# Side-chain replacements in a minibinder against a Kribbella adenylyltransferase

The target was aminoglycoside-2''-adenylyltransferase from Kribbella, possibly a single domain of the enzyme.

Target sequence: MHLEVLNAVRALFAAYPSRYWIAGGWALDLFADRVRRPHTDVDVLVLARDLDLVAATFTDPRPTVENPNTGDQRPWEPGETLTPGPDVLAFPDDLFPAPVRIILAASDGDDWIYHRGRGTVRKPLDEITLTTTDGIPYLAPELVLLFKSRSDRPKDTDDFNDVAANLDPTRRAWLHDHIAPRHPNHPWLPALT

Starting minibinder, 83 residues: SKLKKMLEKEYAMYDSRYEIYSEAAKVTQKKIDALKAKMASEGATEEDKAELAKLKSNYKTLKAKAEKFYKEKMAVKAKLKKQ

Structure prediction before any mutation:
Amino acid sequence: MHLEVLNAVRALFAAYPSRYWIAGGWALDLFADRVRRPHTDVDVLVLARDLDLVAATFTDPRPTVENPNTGDQRPWEPGETLTPGPDVLAFPDDLFPAPVRIILAASDGDDWIYHRGRGTVRKPLDEITLTTTDGIPYLAPELVLLFKSRSDRPKDTDDFNDVAANLDPTRRAWLHDHIAPRHPNHPWLPALT
Amino acid sequence: SKLKKMLEKEYAMYDSRYEIYSEAAKVTQKKIDALKAKMASEGATEEDKAELAKLKSNYKTLKAKAEKFYKEKMAVKAKLKKQ
């Protein structure tokens, strides 16, 4: 069970001709090289600029647009514009050991882009990418934790506490430097120094 | 060749879909078996009967899709042998 869903995602994306990343809590488990807690779903990141490739690849099984706040789903129309952040694509829940979702990232050339209100965070796509020995690509932990730093959910703080001590100095400094300017009193900052 | 590479990608696509639906069917069969065992030991509720009917319908759909994509991938494999 622990890696069954990740192997299913790898199979699902076998014919996908562009980059994808395991994201969220599963990416942190891959970084830690252990399953730290149960996960309710698997988030897979793709670049929003690649949505036409997503649509061409996933005609069957075909994902729907999901409201991430309510879980309500609607058909995804070919050519429909989706917004990184609020828009999520969901595969049928009965096909996988756990629900599989596609989340979207902005990009600019070879850079990943993350818009945060008045500021933009960017990082080379190669630097956001880690790969298991089996070839499963996943998001670097400092990105996953940056996303979770905006959350009030206890599991997101637990994820930080589990992983922060194992961040090398470069990743730790990067995460600190991208939290502190907007949130100088953020409770994670003492652990990142 | 271009044609061979195109067929190899098409094979990989159909093989991936086959594996997805075949595995989902296996998992659904396990759920059916478990629910039947529960109903036999604890008595069948109306909720159990409705869930079993849903699982059986889903299983039929998943098996049909797995069979479809198995046939599609084997057709591509036959074309690859002619290359």

The site on the target combined a hydrophobic patch (Ala11, Leu12, Ala15, Leu95, Phe96) with a polar stretch (Thr57, Thr59, Asp60). Binder helix 1 lay across both, while helix 2 approached Asp60. All structures and binding outcomes here were computed, and none was measured in an assay. Each mutant was built on and compared with the best design so far, called the reference.

## 1. R17K

Binder Arg17 lay against target Asp60 and hydrogen-bonded to Thr59 and the backbones of Thr57 and Asp60. R17K weakened predicted binding. No reliable pose emerged. Lysine kept the charge but probably could not reproduce the branched hydrogen bonding of the guanidinium group.

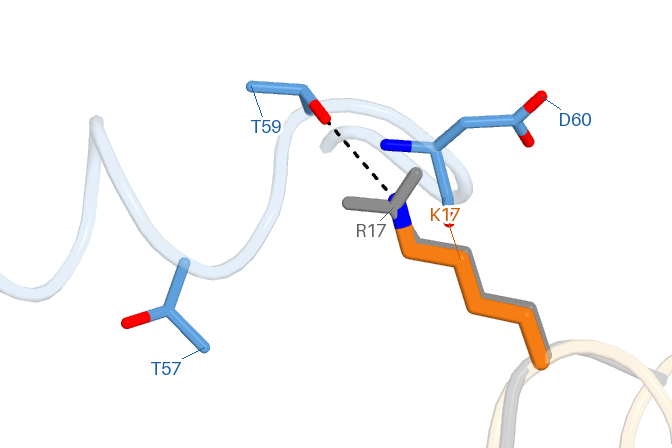
R17K beside target Thr57, Thr59 and Asp60, with the old side chain gray, the new one orange and target residues blue. Dashes in these pictures mark polar contacts in a single prediction; the text counts only contacts that most of the models share.

## 2. R17V

The same arginine, spanning target Thr57, Thr59 and Asp60, became valine. With R17V applied, modelled binding was greatly reduced. The binder's placement was uncertain, but a short hydrocarbon presumably lacked both the reach and the donors for this loop.

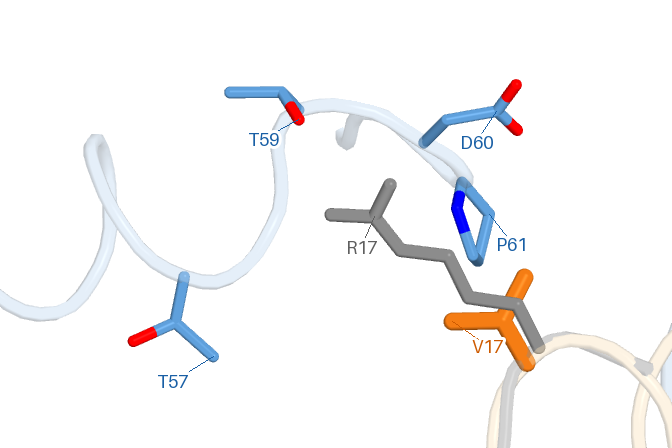
R17V laid onto the reference pose, with target Thr57, Thr59, Asp60 and Pro61.

## 3. S16Q

Binder Ser16 hydrogen-bonded to the backbone of target Ala11. Predicted engagement with S16Q was comparable to the reference, so serine stayed.

Gln16 touched target Ala15 and bonded to the Thr57 backbone in a shifted pose. Binder Ile20, Glu23 and Ala24 gained packing against target Pro61, Ala11 and Phe96, respectively, while binder Met13 left target Ala15 and binder Arg17 lost its backbone bonds. Gains and losses may have cancelled.

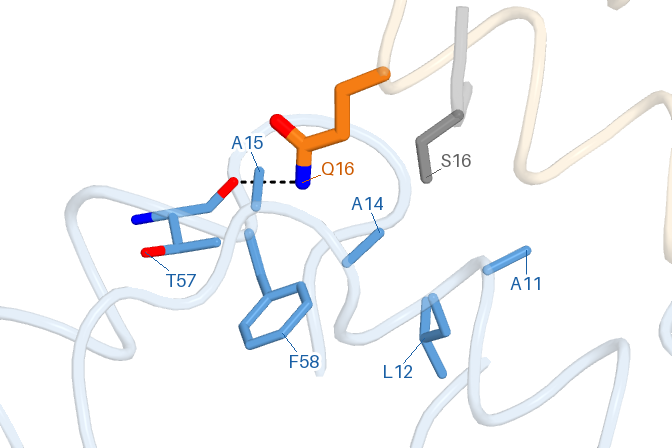
S16Q with target Ala11, Ala15, Thr57 and their neighbours.

## 4. K65R

Binder Lys65, on helix 2, rested against target Asp60 and formed a salt bridge with it. Under K65R, the computed interaction was strongly disfavoured. No dependable pose was obtained. Since the charge was conserved, arginine's bulk or geometry may have fitted poorly among the side chains surrounding Asp60.

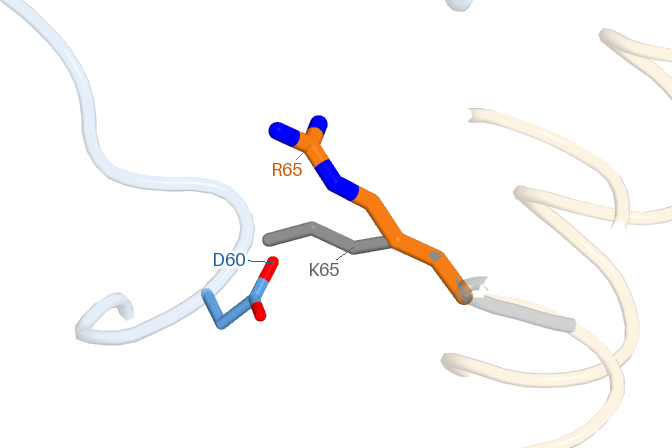
K65R laid onto the reference pose, with target Asp60.

## 5. L62H

Binder Leu62, on helix 2, only grazed target Leu95. L62H improved predicted binding and became the reference.

His62 hydrogen-bonded to the side chain and backbone of target Asp94, which leucine could not do. Binder Ile20 also gained target Pro61, while binder Met13 and Arg17 lost target Ala15 and Thr57, respectively. The new polar attachment probably outweighed those losses.

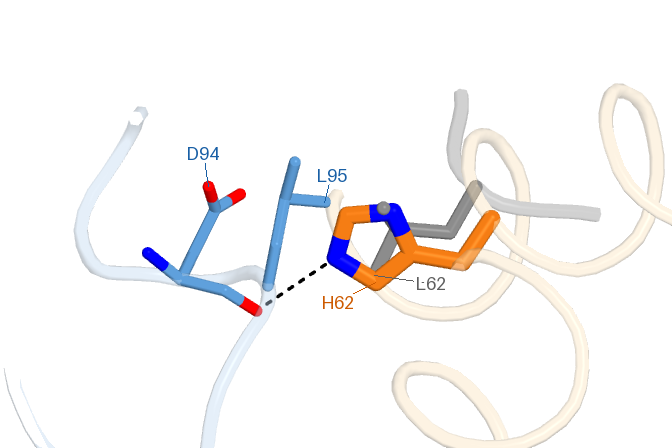
L62H with target Asp94 and Leu95.

## 6. E19M

Binder Glu19, on helix 1, made marginal contact with target Ala11. With E19M applied, modelled binding was maintained, and the reference stood. Methionine also just brushed Ala11, apparently too peripheral to bury much hydrophobic surface.

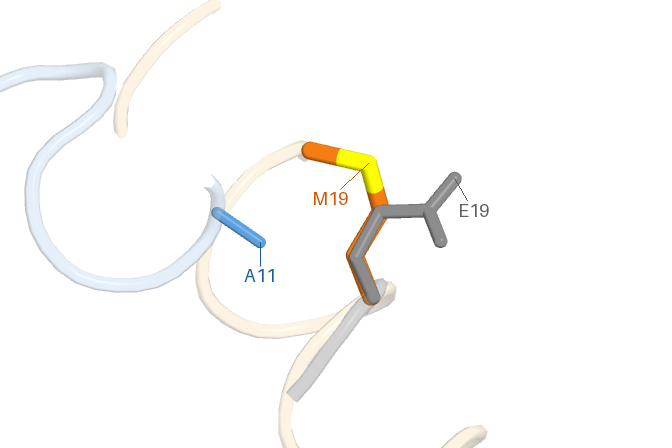
E19M with target Ala11.

## 7. K65E

This replacement reversed the charge of binder Lys65, the salt-bridge partner of target Asp60. Predicted engagement fell far below the reference. The complex could not be modelled with confidence; a likely cause was repulsion between the facing carboxylates.

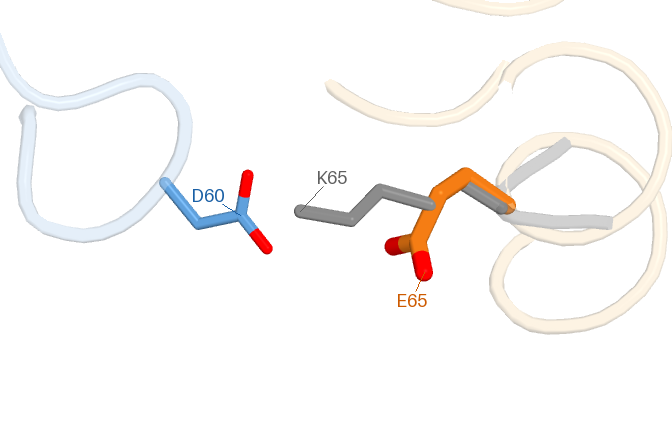
K65E with target Asp60.

## 8. E19L

Binder Glu19, at the fringe of target Ala11, became leucine. The computed interaction was essentially unaffected, and glutamate stayed. Leu19 made no lasting target contact, again suggesting that this position contributed little.

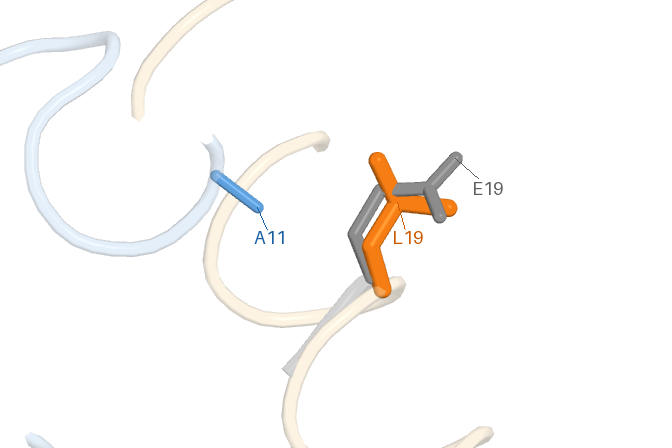
E19L with target Ala11.

## 9. V27H

Binder Val27, on helix 1, scarcely reached target Glu4. V27H improved predicted binding and joined L62H in the reference. His27 settled against target Pro97. Flat aromatic rings often pack well on proline, which plausibly accounted for the gain.

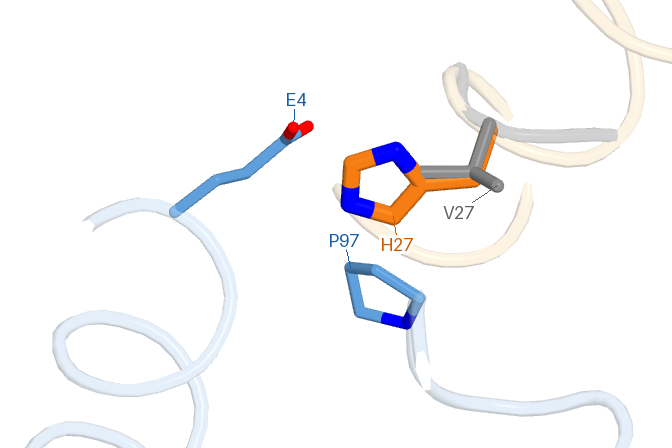
V27H with target Glu4 and Pro97.

## 10. H62Q

Binder His62 hydrogen-bonded to the side chain and backbone of target Asp94. With H62Q applied, modelled binding was maintained, and histidine was kept.

Gln62 reproduced those bonds, suggesting that hydrogen bonding mattered more here than the ring. Elsewhere, binder Ile20 gained packing on target Leu95, and binder His27 lost target Pro97.

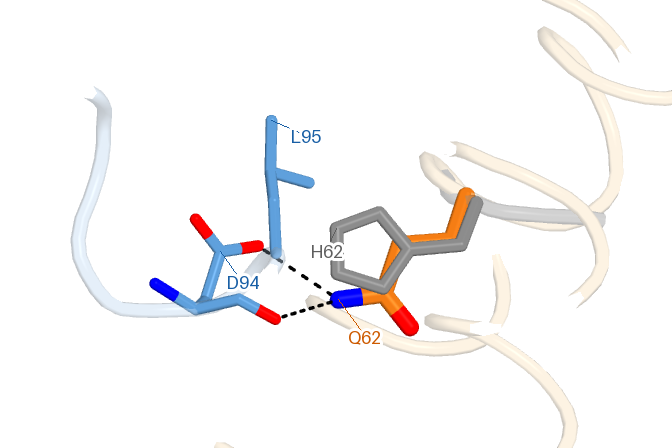
H62Q with target Asp94 and Leu95.

## 11. I20V

Binder Ile20, on helix 1, sat against target Leu12, Pro61 and Phe96. Predicted engagement with I20V improved on the reference, and the replacement was carried forward.

Val20 kept Leu12 and Phe96 but gave up Pro61, so the contacts alone did not explain the gain. The smaller side chain may have let the helix seat more comfortably.

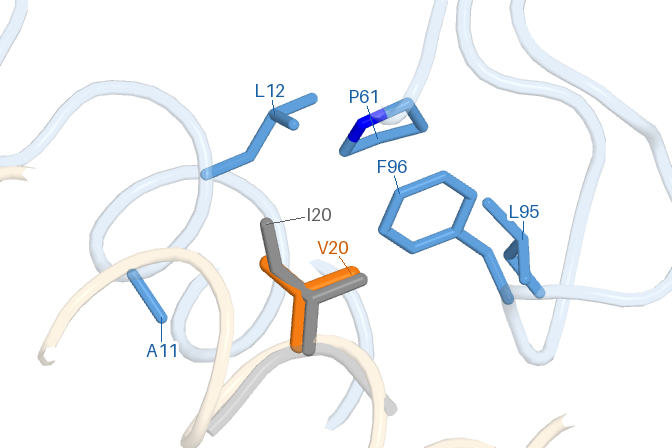
I20V with target Ala11, Leu12, Pro61, Leu95 and Phe96.

## 12. V20F

Binder Val20, nestled against target Leu12 and Phe96, became phenylalanine. Under V20F, the computed interaction was strongly disfavoured.

Phe20 additionally reached target Ala8, Pro61 and Leu95. Binder His27 gained packing and a backbone hydrogen bond at target Phe96, but binder Arg17 lost its packing on target Asp60. Despite the broader contact, the ring may have crowded the patch and disturbed the neighbouring polar cluster.

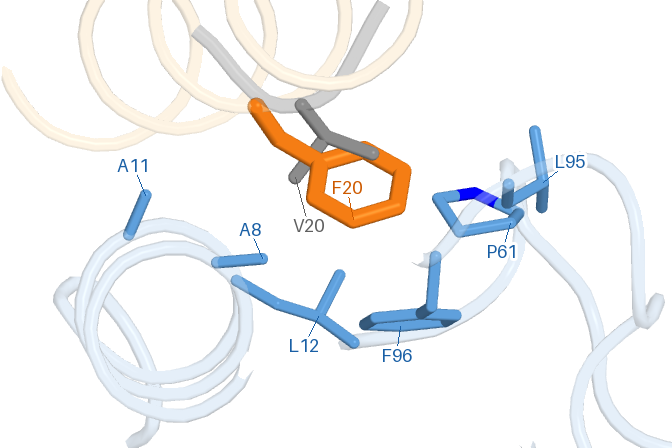
V20F with target Ala8, Leu12, Pro61, Leu95 and Phe96.

## 13. A12L

Binder Ala12, on helix 1, lightly touched target Ala15. A12L had no appreciable effect on predicted binding and was not retained. The leucine covered target Ala14 and Ala15, but this packing at the rim was perhaps too exposed to matter.

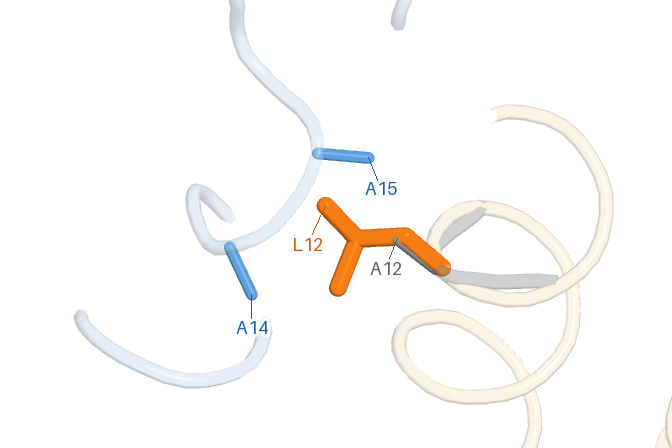
A12L with target Ala14 and Ala15.

## 14. R17E

Binder Arg17 still lay on target Asp60, bonding to its backbone and to Thr59. With R17E applied, modelled binding was sharply reduced. No trustworthy pose resulted. Glutamate lacked arginine's donors and was probably repelled by Asp60.

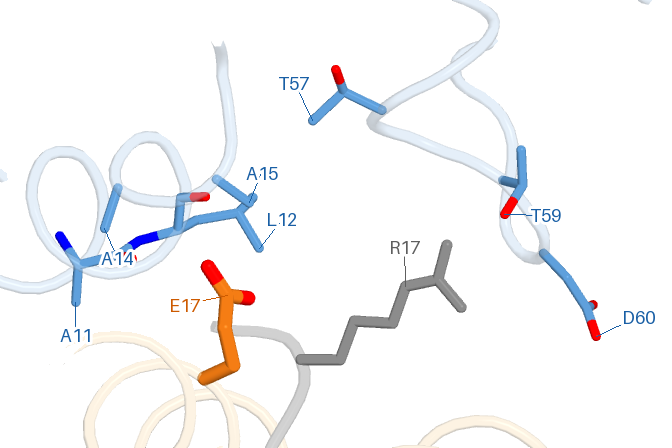
R17E with target Thr57, Thr59, Asp60 and nearby residues.

## 15. S16W

In the reference, binder Ser16 hydrogen-bonded to the backbones of target Ala11 and Leu12. Predicted engagement with S16W was reduced.

Trp16 kept those bonds and pressed against target Leu12, Ala15 and Phe58. Binder Val20 exchanged target Phe96 for Pro61, and binder His27 gained packing and a backbone bond at target Leu95. The rigid indole may have pushed the helix off its preferred seat in a way that flexible glutamine had not.

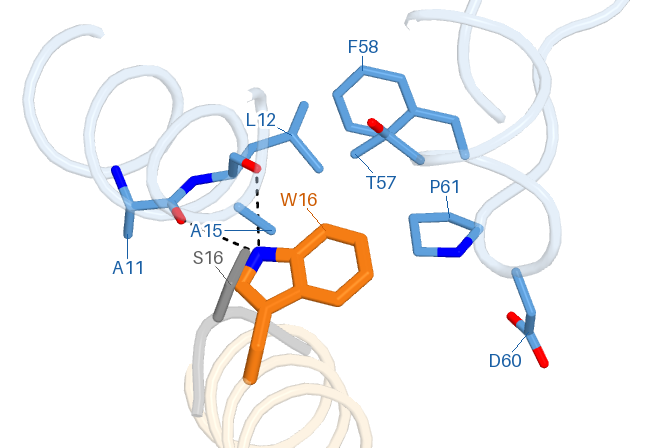
S16W with target Ala11, Leu12, Ala15, Phe58 and their neighbours.

## 16. S22F

Binder Ser22, on helix 1, had no persistent contact with the target. Under S22F, the computed interaction was about the same, and serine stayed. Phe22 found no steady partner either, probably because it pointed away from the site.

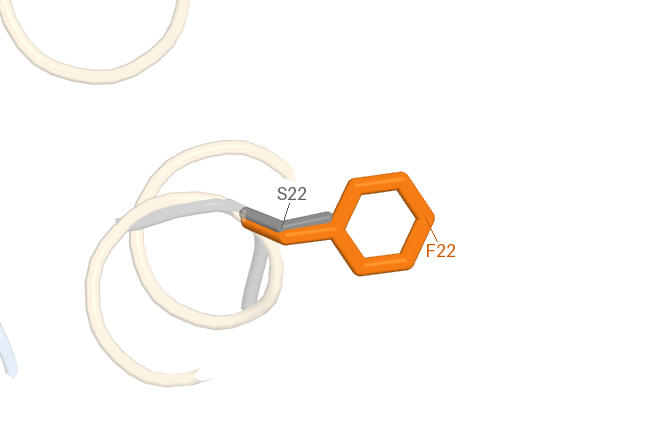
S22F, with no target residue close enough to be drawn.

## 17. H27E

Binder His27 rested on target Pro97. H27E greatly weakened predicted binding. The pose was left in doubt. Loss of ring packing was a likely contributor, possibly compounded by a negative charge near target Glu4.

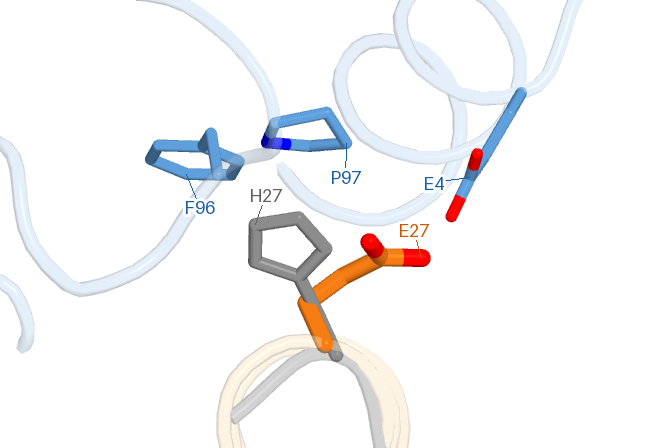
H27E laid onto the reference pose, with target Glu4, Phe96 and Pro97.

## 18. H27F

The same histidine beside target Pro97 became phenylalanine. With H27F applied, modelled binding was maintained, and the reference was unchanged. Phe27 lay against target Phe96 and Pro97, supporting the inference that the ring was the useful feature.

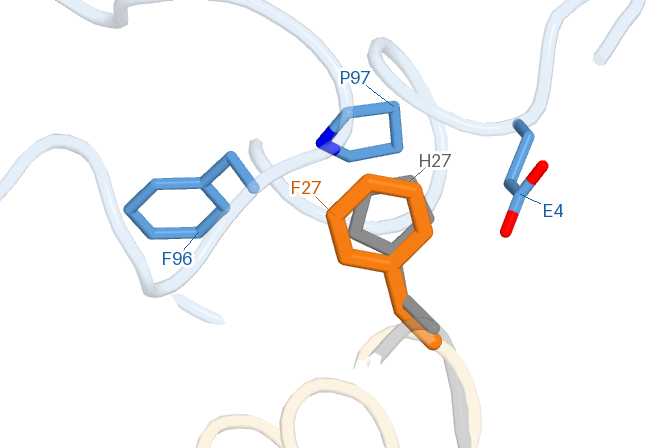
H27F with target Glu4, Phe96 and Pro97.

## Final design

The best design overall was I20V/V27H/L62H. Its predicted binding ranked far above that of the starting design, and its interface was modelled with confidence.

Final sequence: SKLKKMLEKEYAMYDSRYEVYSEAAKHTQKKIDALKAKMASEGATEEDKAELAKLKSNYKTHKAKAEKFYKEKMAVKAKLKKQ

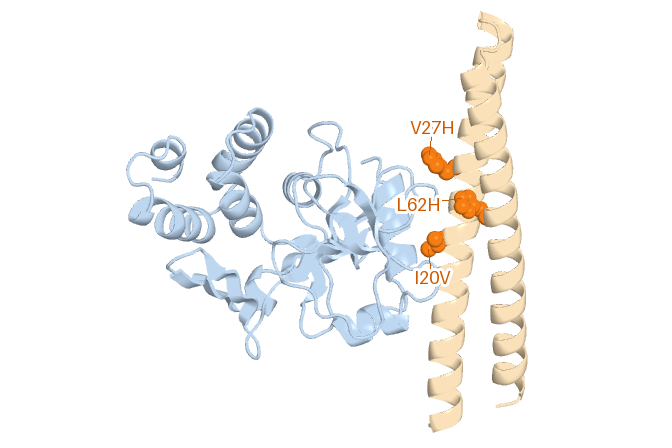
The final complex, with the target pale blue, the binder pale orange and the I20V/V27H/L62H side chains as orange spheres.

## What the target wanted from a binder

The predictions favoured a precise polar cluster around target Asp60, with binder Arg17 hydrogen-bonding to the loop and Lys65 supplying the salt bridge. They also favoured a compact hydrophobic residue at binder position 20 against target Leu12 and Phe96, an aromatic ring (histidine or phenylalanine) at 27 against target Pro97, and a hydrogen-bonding side chain (histidine or glutamine) at 62 facing target Asp94. Serine at 16 sufficed to engage the target backbone, with glutamine tolerated.

Binder Tyr21 and Phe69 also contacted target Asp60, binder Ala24 met target Leu95, and binder Asn58 met target Asp94, but these positions were never varied.

The predictions argued against acidic residues at binder positions 17, 27 and 65, valine at 17, swapping lysine and arginine at 17 or 65, and bulky aromatics at 16 or 20. Added hydrophobic bulk at 12, 19 or 22 brought no predicted benefit.